Designing a minibinder against ribosomal protein eS6

The target is small ribosomal subunit protein eS6 from Natrinema.

Target sequence: MASFTVVVGDPESGSSYQLEAEEQDANRFMGKSIGEEVDGGSVGLDGYTLEITGGSDEAGRPLNGEVGGPNLTQVLMKGRQTGYHPKRDGERRRITVRGREISDAVAQVNASIAERGSTDVDDLLGEGGDDDE

Starting binder: SAVEELLKMIREIFDNGLVSTPDELVKFIEDFYEENKDDKVYEIYMNYYILAKQGNTLEQLRVYFEIVVKKYLQ

All structures and binding effects here are model predictions, and experiments might show otherwise.

Q: Binder Asp23 forms a salt bridge with target Arg80, and Lys71 hydrogen-bonds to the target's Ala59 backbone. If we introduce Asp23Tyr and Lys71Arg, should we expect improvement?

A: Yes, improvement is expected, and this design becomes the parent for further substitutions. Tyr23 only grazes Arg80, while Arg71 keeps the lysine's contacts and still lies near target Arg61, a like charge. These contacts do not explain the gain.

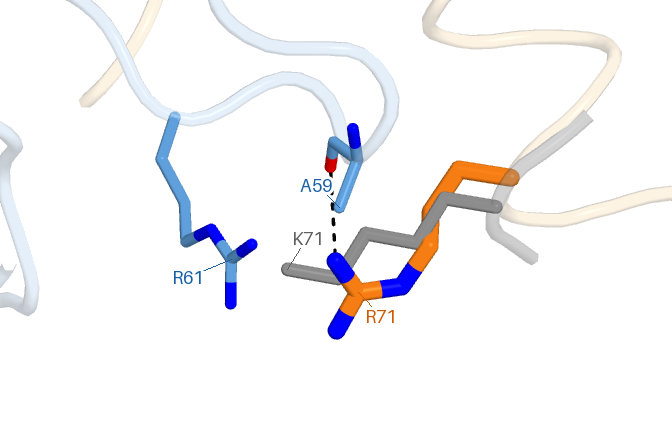
Lys71Arg beside target Ala59 and Arg61, with the old side chain gray, the new one orange and target residues blue. Dashes in these pictures mark polar contacts in a single prediction; the discussion ignores those that don't recur across predictions.

Q: Binder Leu51 rests on target Pro62, and Glu59 on target Ser16. True or false: with Leu51Tyr and Glu59Ala, predicted binding falls below the parent's.

A: True, so the parent stays. Tyr51 keeps Pro62 and adds hydrogen bonds to target Gly55 and Ser56, but Ala59 hardly reaches Ser16. The lost packing, or the cost of fitting a bulky ring, may outweigh the new bonds.

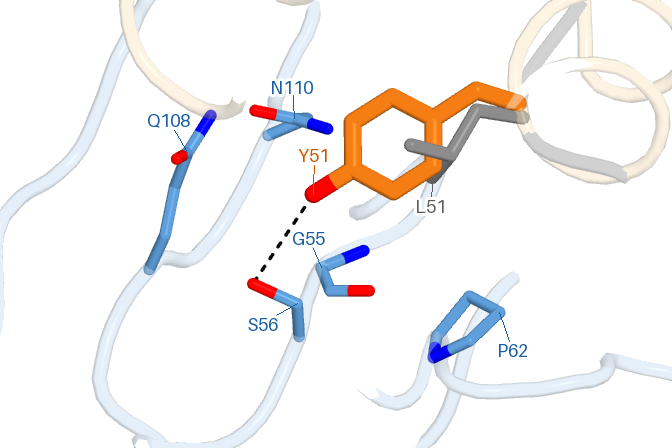
Leu51Tyr with target Gly55, Ser56 and Pro62.

Q: Binder Gln60 hydrogen-bonds to the backbone of target Val7 and Ala111, and Ile67 lies against target Glu58. Does the Gln60Asn, Ile67Val design lose or gain predicted affinity?

A: It loses a great deal. Asn60 makes neither of those bonds, Val67 leaves Glu58, and the binder shifts on the target. Each side chain is one carbon shorter, so lost reach is a likely cause.

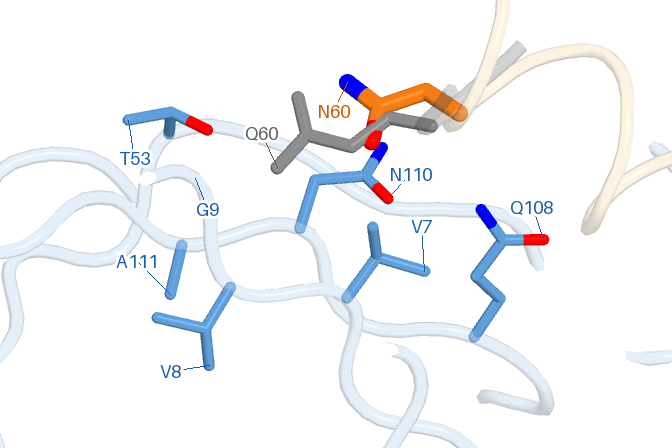
Gln60Asn with target Val7, Gln108, Asn110 and Ala111.

Q: Binder Val26 in helix 2 grazes target Arg80, and Leu51 in helix 3 touches target Pro62. Should Val26Glu and Leu51Gln go into affinity maturation?

A: No; they are predicted to undermine binding badly. Glu26 finds no steady partner, and binder Tyr45 loses target Gly79 and Arg80. Gln51 still touches Pro62, but a polar amide may suit that nonpolar ring poorly.

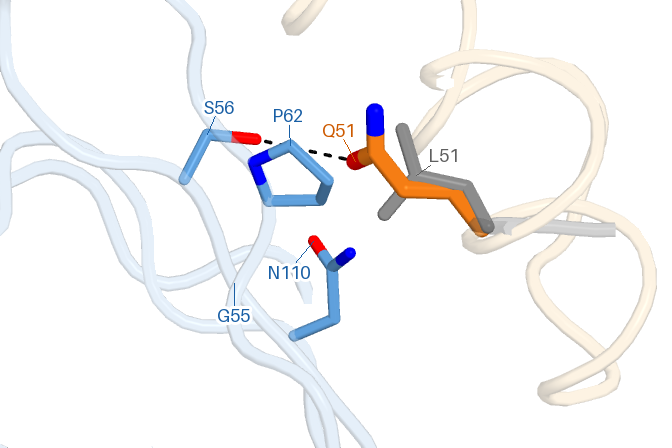
Leu51Gln with target Gly55, Ser56 and Pro62.

Q: Binder Tyr64 covers target Ser56 and Gly60 and hydrogen-bonds to the Gly60 backbone, while Arg71 bonds to target Ala59. With Tyr64His and Arg71Asn, should we expect improvement?

A: No, expect a decline. His64 gains a hydrogen bond to Ser56 but loses the packing there and the Gly60 bond. Asn71 bonds to the target's Glu58 backbone instead of Ala59. The smaller ring at 64 may fill its site less well.

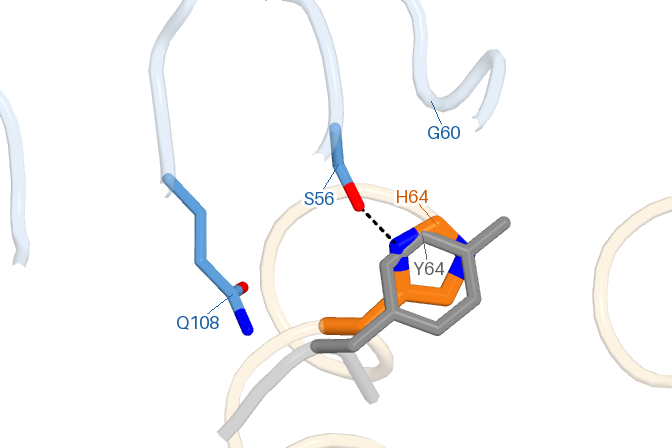
Tyr64His with target Ser56, Gly60 and Gln108.

Q: Binder Glu34 brushes target Tyr84, and Gln60 bonds to target Val7 and Ala111. True or false: with Glu34Met and Gln60Tyr, modelled binding is weaker than the parent's.

A: True. Met34 has no steady contact. Tyr60 packs widely and hydrogen-bonds to target Ser56 and Gln108, yet loses both original bonds, and binder Asn56 stops packing against target Asn110. The new contacts apparently cannot replace the glutamine's fit.

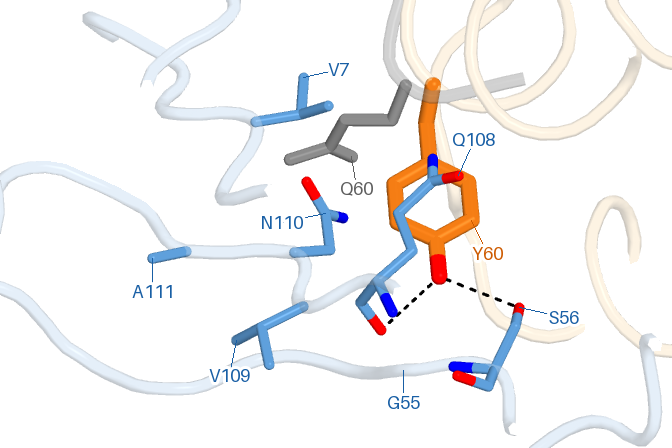
Gln60Tyr with target Val7, Ser56, Gln108, Asn110 and Ala111.

Q: Binder Tyr49 lies against target Gly79 and Arg80, and Tyr64 against target Ser56 and Gly60. Do Tyr49Lys and Tyr64His raise or lower predicted affinity?

A: They lower it. Lys49 makes no lasting contact, perhaps because its positive charge is unwelcome near Arg80. His64 again lacks the Gly60 hydrogen bond, so either substitution could contribute.

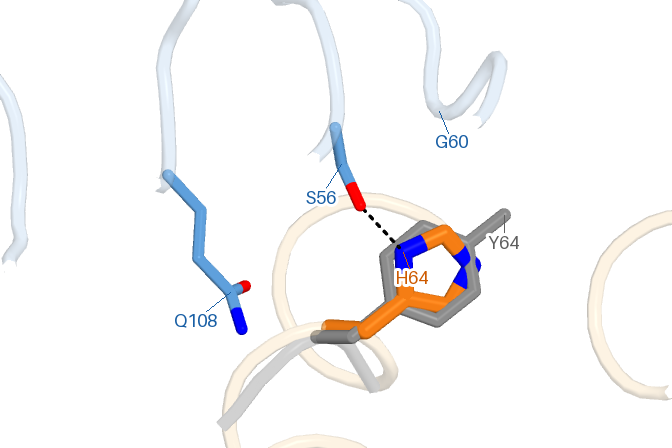
Tyr64His beside target Ser56, Gly60 and Gln108.

Q: Binder Tyr42 leans on target Arg93, and Leu51 on target Pro62. Should Tyr42Lys and Leu51Thr be taken forward?

A: No; modelled binding weakens. Both new side chains barely meet the target, and binder Tyr33 and Asp39 lose their bonds to Arg93, despite new packing near target Tyr84. A ring can lie along an arginine, whereas lysine would tend to repel it.

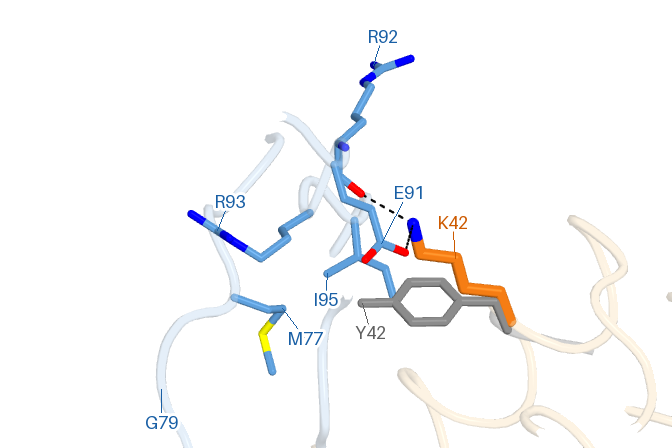
Tyr42Lys with target Glu91, Arg92 and Arg93.

Q: Binder Asp31 just touches target Thr82, and Tyr64 spans target Ser56 and Gly60. If we introduce Asp31Asn and Tyr64Glu, should the binder improve?

A: No, expect a steep decline. Asn31 has no steady contact. Like histidine, Glu64 bonds to Ser56 but loses the packing there and the Gly60 bond, and binder Tyr45 and Met46 leave target Gly79. Replacing a ring with a negative charge near target Asp57 and Glu58 may be especially costly.

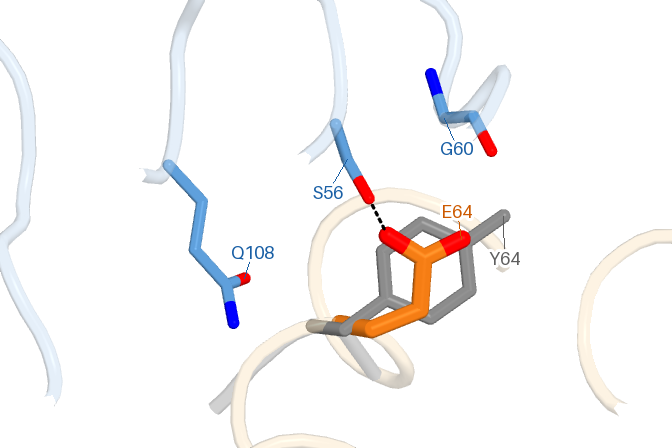
Tyr64Glu with target Ser56, Gly60 and Gln108.

Q: Binder Tyr33 hydrogen-bonds to target Arg93, and Gln60 to target Val7 and Ala111. True or false: Tyr33Lys with Gln60Met is predicted to bind less well than the parent.

A: True. Lys33 loses Arg93. Met60 preserves the packing on target Val7 and Asn110 but has no amide to make the glutamine's bonds, suggesting that a similar size is not enough here.

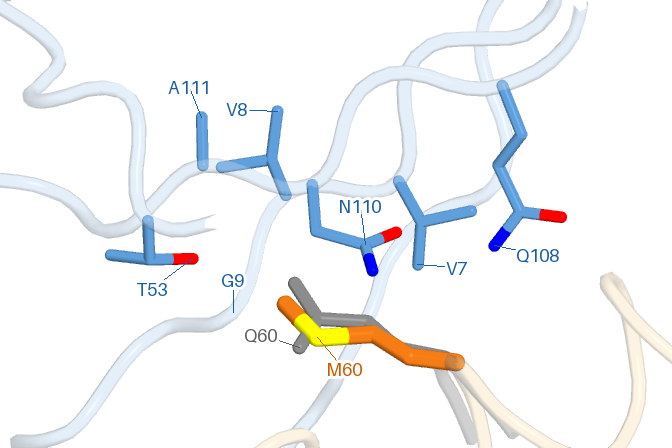
Gln60Met with target Val7, Asn110 and Ala111.

Q: Binder Glu30 hydrogen-bonds to the backbone of target Gln81 and Thr82, and Glu34 skims target Tyr84. Does the Glu30Gln, Glu34Gly design lose or gain computed affinity?

A: It loses affinity. Gln30 moves over to Tyr84, and Gly34 has no steady contact. The pair removes two negative charges near target Arg80, and glycine may also loosen helix 2.

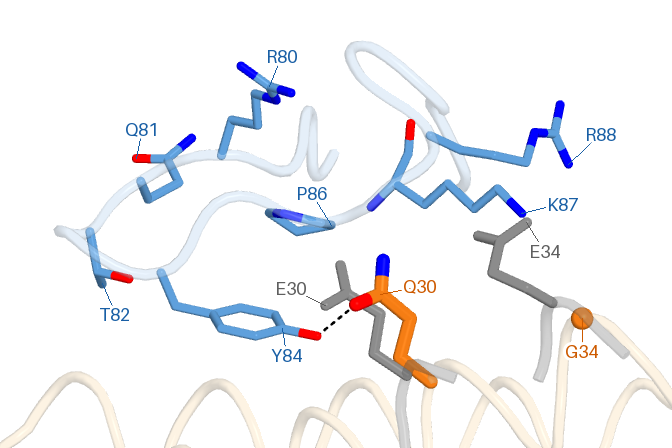
Glu30Gln and Glu34Gly with target Arg80, Gln81, Thr82 and Tyr84.

Q: Binder Glu34 lightly touches target Tyr84, and Arg71 both packs against and bonds to target Ala59. Should Glu34Asn and Arg71Tyr go into affinity maturation?

A: They are optional; predicted binding is about the same, and the parent stays. Asn34 has no steady partner, and Tyr71 keeps only the packing. Both positions seem tolerant, although removing the charge near target Arg61 might offset the lost bond.

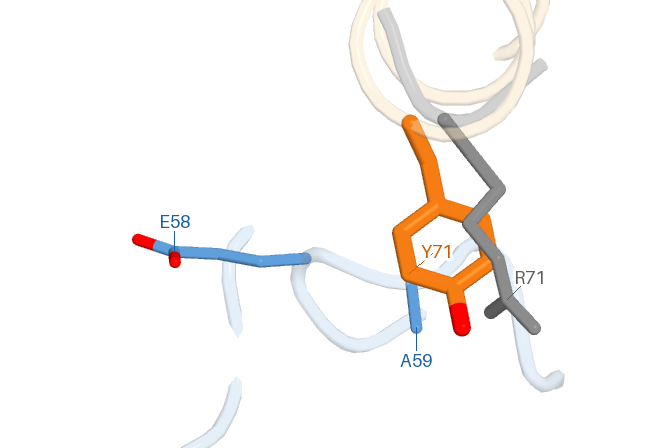
Arg71Tyr with target Glu58 and Ala59.

Q: Binder Tyr49 rests on target Gly79 and Arg80, while the loop residue Asn56 hydrogen-bonds to target Thr53 and Asn110. With Tyr49Ser and Asn56Tyr, should we expect improvement?

A: No, expect a large decline. Ser49 touches target Gln81 instead, and Tyr56 keeps Asn110 but trades Thr53 for target Gly55 and Ser56. The binder shifts, and its Tyr45 and Met46 lose Gly79. Removing bulk at one site while adding it at another may unseat it.

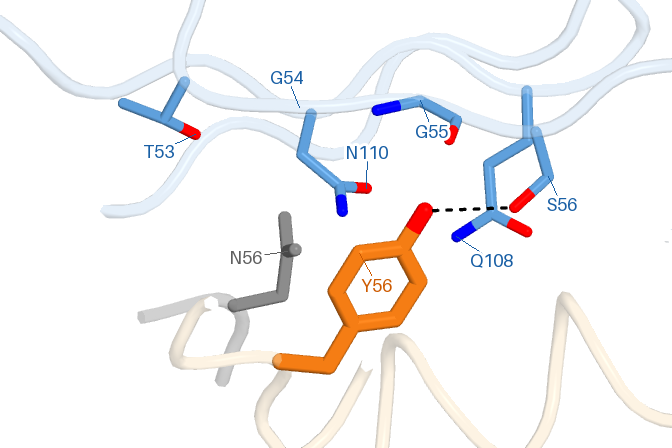
Asn56Tyr with target Thr53, Gly55, Ser56 and Asn110.

Q: Binder Glu34 grazes target Tyr84, and Tyr42 lies along target Arg93. True or false: with Glu34Asn and Tyr42Asp, predicted binding drops below the parent's.

A: True. Asn34 again lacks a partner, Asp42 hardly touches Arg93, and binder Tyr33 and Asp39 lose their bonds to it. Since Glu34Asn appeared in a neutral design, Tyr42Asp is the likelier cause. With either charge at 42 those bonds disappear, suggesting that the ring holds Arg93 in place.

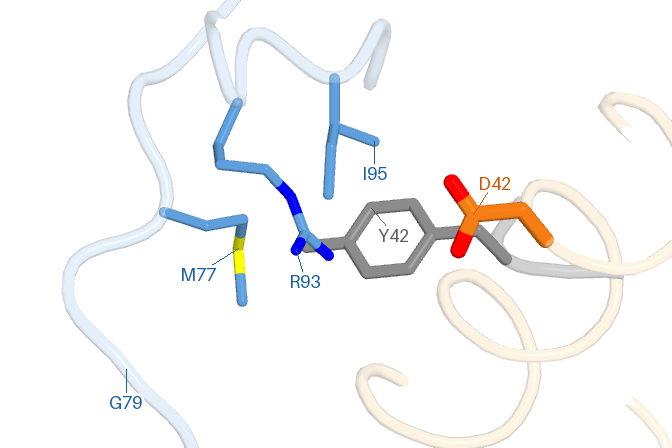
Tyr42Asp with target Met77, Gly79, Arg93 and Ile95.

Q: Binder Tyr45 sits on target Gly79 and bonds to the Arg80 backbone, while Thr57 in the loop brushes target Ser16. Do Tyr45Trp and Thr57Asn raise or lower predicted affinity?

A: They raise it, and this design becomes the parent. Trp45 keeps Gly79 without the Arg80 bond, and Asn57 hydrogen-bonds to Ser16. Binder Ile50 now packs against target Asn64 and binder Lys53 forms a salt bridge with target Glu66, though Tyr49 leaves Arg80. A broad ring may suit the exposed backbone at a glycine, but the credit cannot be divided between the substitutions.

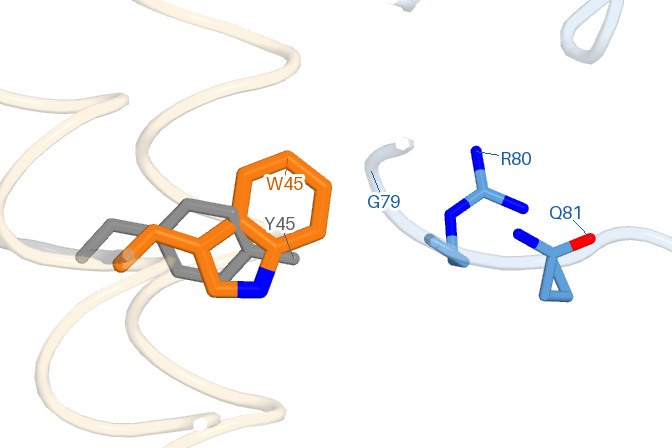
Tyr45Trp with target Gly79, Arg80 and Gln81.

Q: Binder Glu43 barely reaches target Ile95, and Leu51 packs against target Pro62. Should Glu43Ala and Leu51Ile be added to this parent?

A: No; computed binding weakens. Ala43 has no steady contact. Ile51 keeps Pro62, but binder Tyr42, Ile50 and Gln54 lose contacts with target Met77, Asn64 and Gly65, respectively. Isoleucine's branching near the backbone may disturb how helix 3 sits.

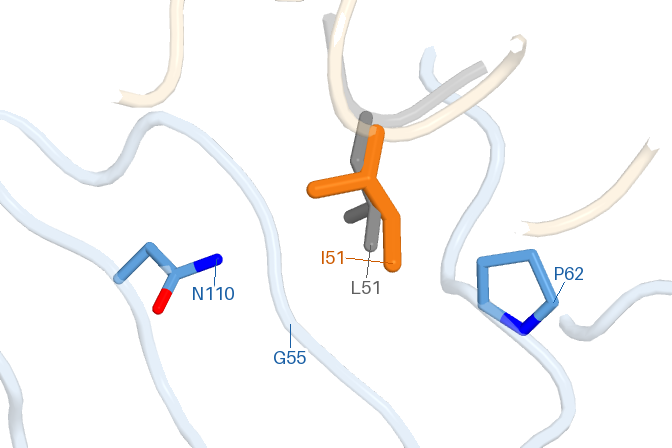
Leu51Ile with target Gly55, Pro62 and Asn110.

The best design carries Asp23Tyr, Tyr45Trp, Thr57Asn and Lys71Arg. It is predicted to bind far better than the starting binder, with a confidently modelled interface.

Final binder: SAVEELLKMIREIFDNGLVSTPYELVKFIEDFYEENKDDKVYEIWMNYYILAKQGNNLEQLRVYFEIVVKRYLQ

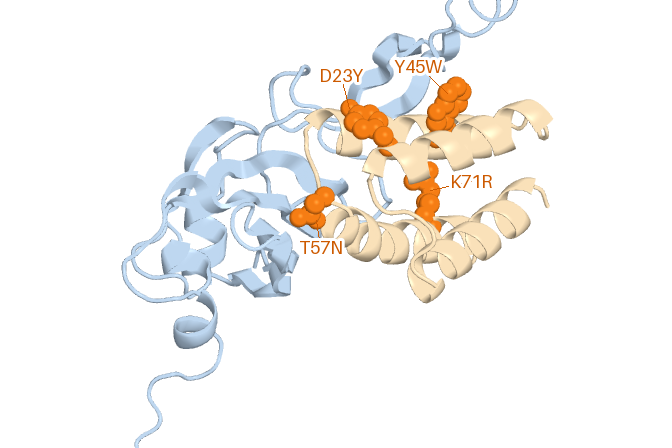
The final complex, with the target pale blue, the binder pale orange and side chains that differ from the start as orange spheres.

Substitutions came in pairs, so preferences at single positions are inferences. In binder helix 4, the predictions favor Gln60, whose amide reaches the backbone of target Val7 and Ala111, and Tyr64, whose ring and hydroxyl fit target Ser56 and Gly60. In helix 3, they favor Tyr42 against target Arg93, a large ring at 45 over target Gly79, and nonpolar Met46, Ile50 and Leu51 across target Met77, Ile95 and Pro62.

Around this core, the favored design places acidic Glu30 and Asp39 by target Arg80 and Arg93, Tyr33 by Arg93, and basic Lys37 and Lys53 by target Glu91 and Glu66. Small amides at binder positions 56 and 57 bond to target Asn110 and Ser16, while positions 34 and 71 appear more forgiving.

The predictions argue against putting charges in place of binder tyrosines 33, 42, 49 and 64, shortening Gln60 or removing its amide, and replacing Leu51. Extra hydrogen bonds from a bulkier side chain do not by themselves predict stronger binding when existing contacts are lost.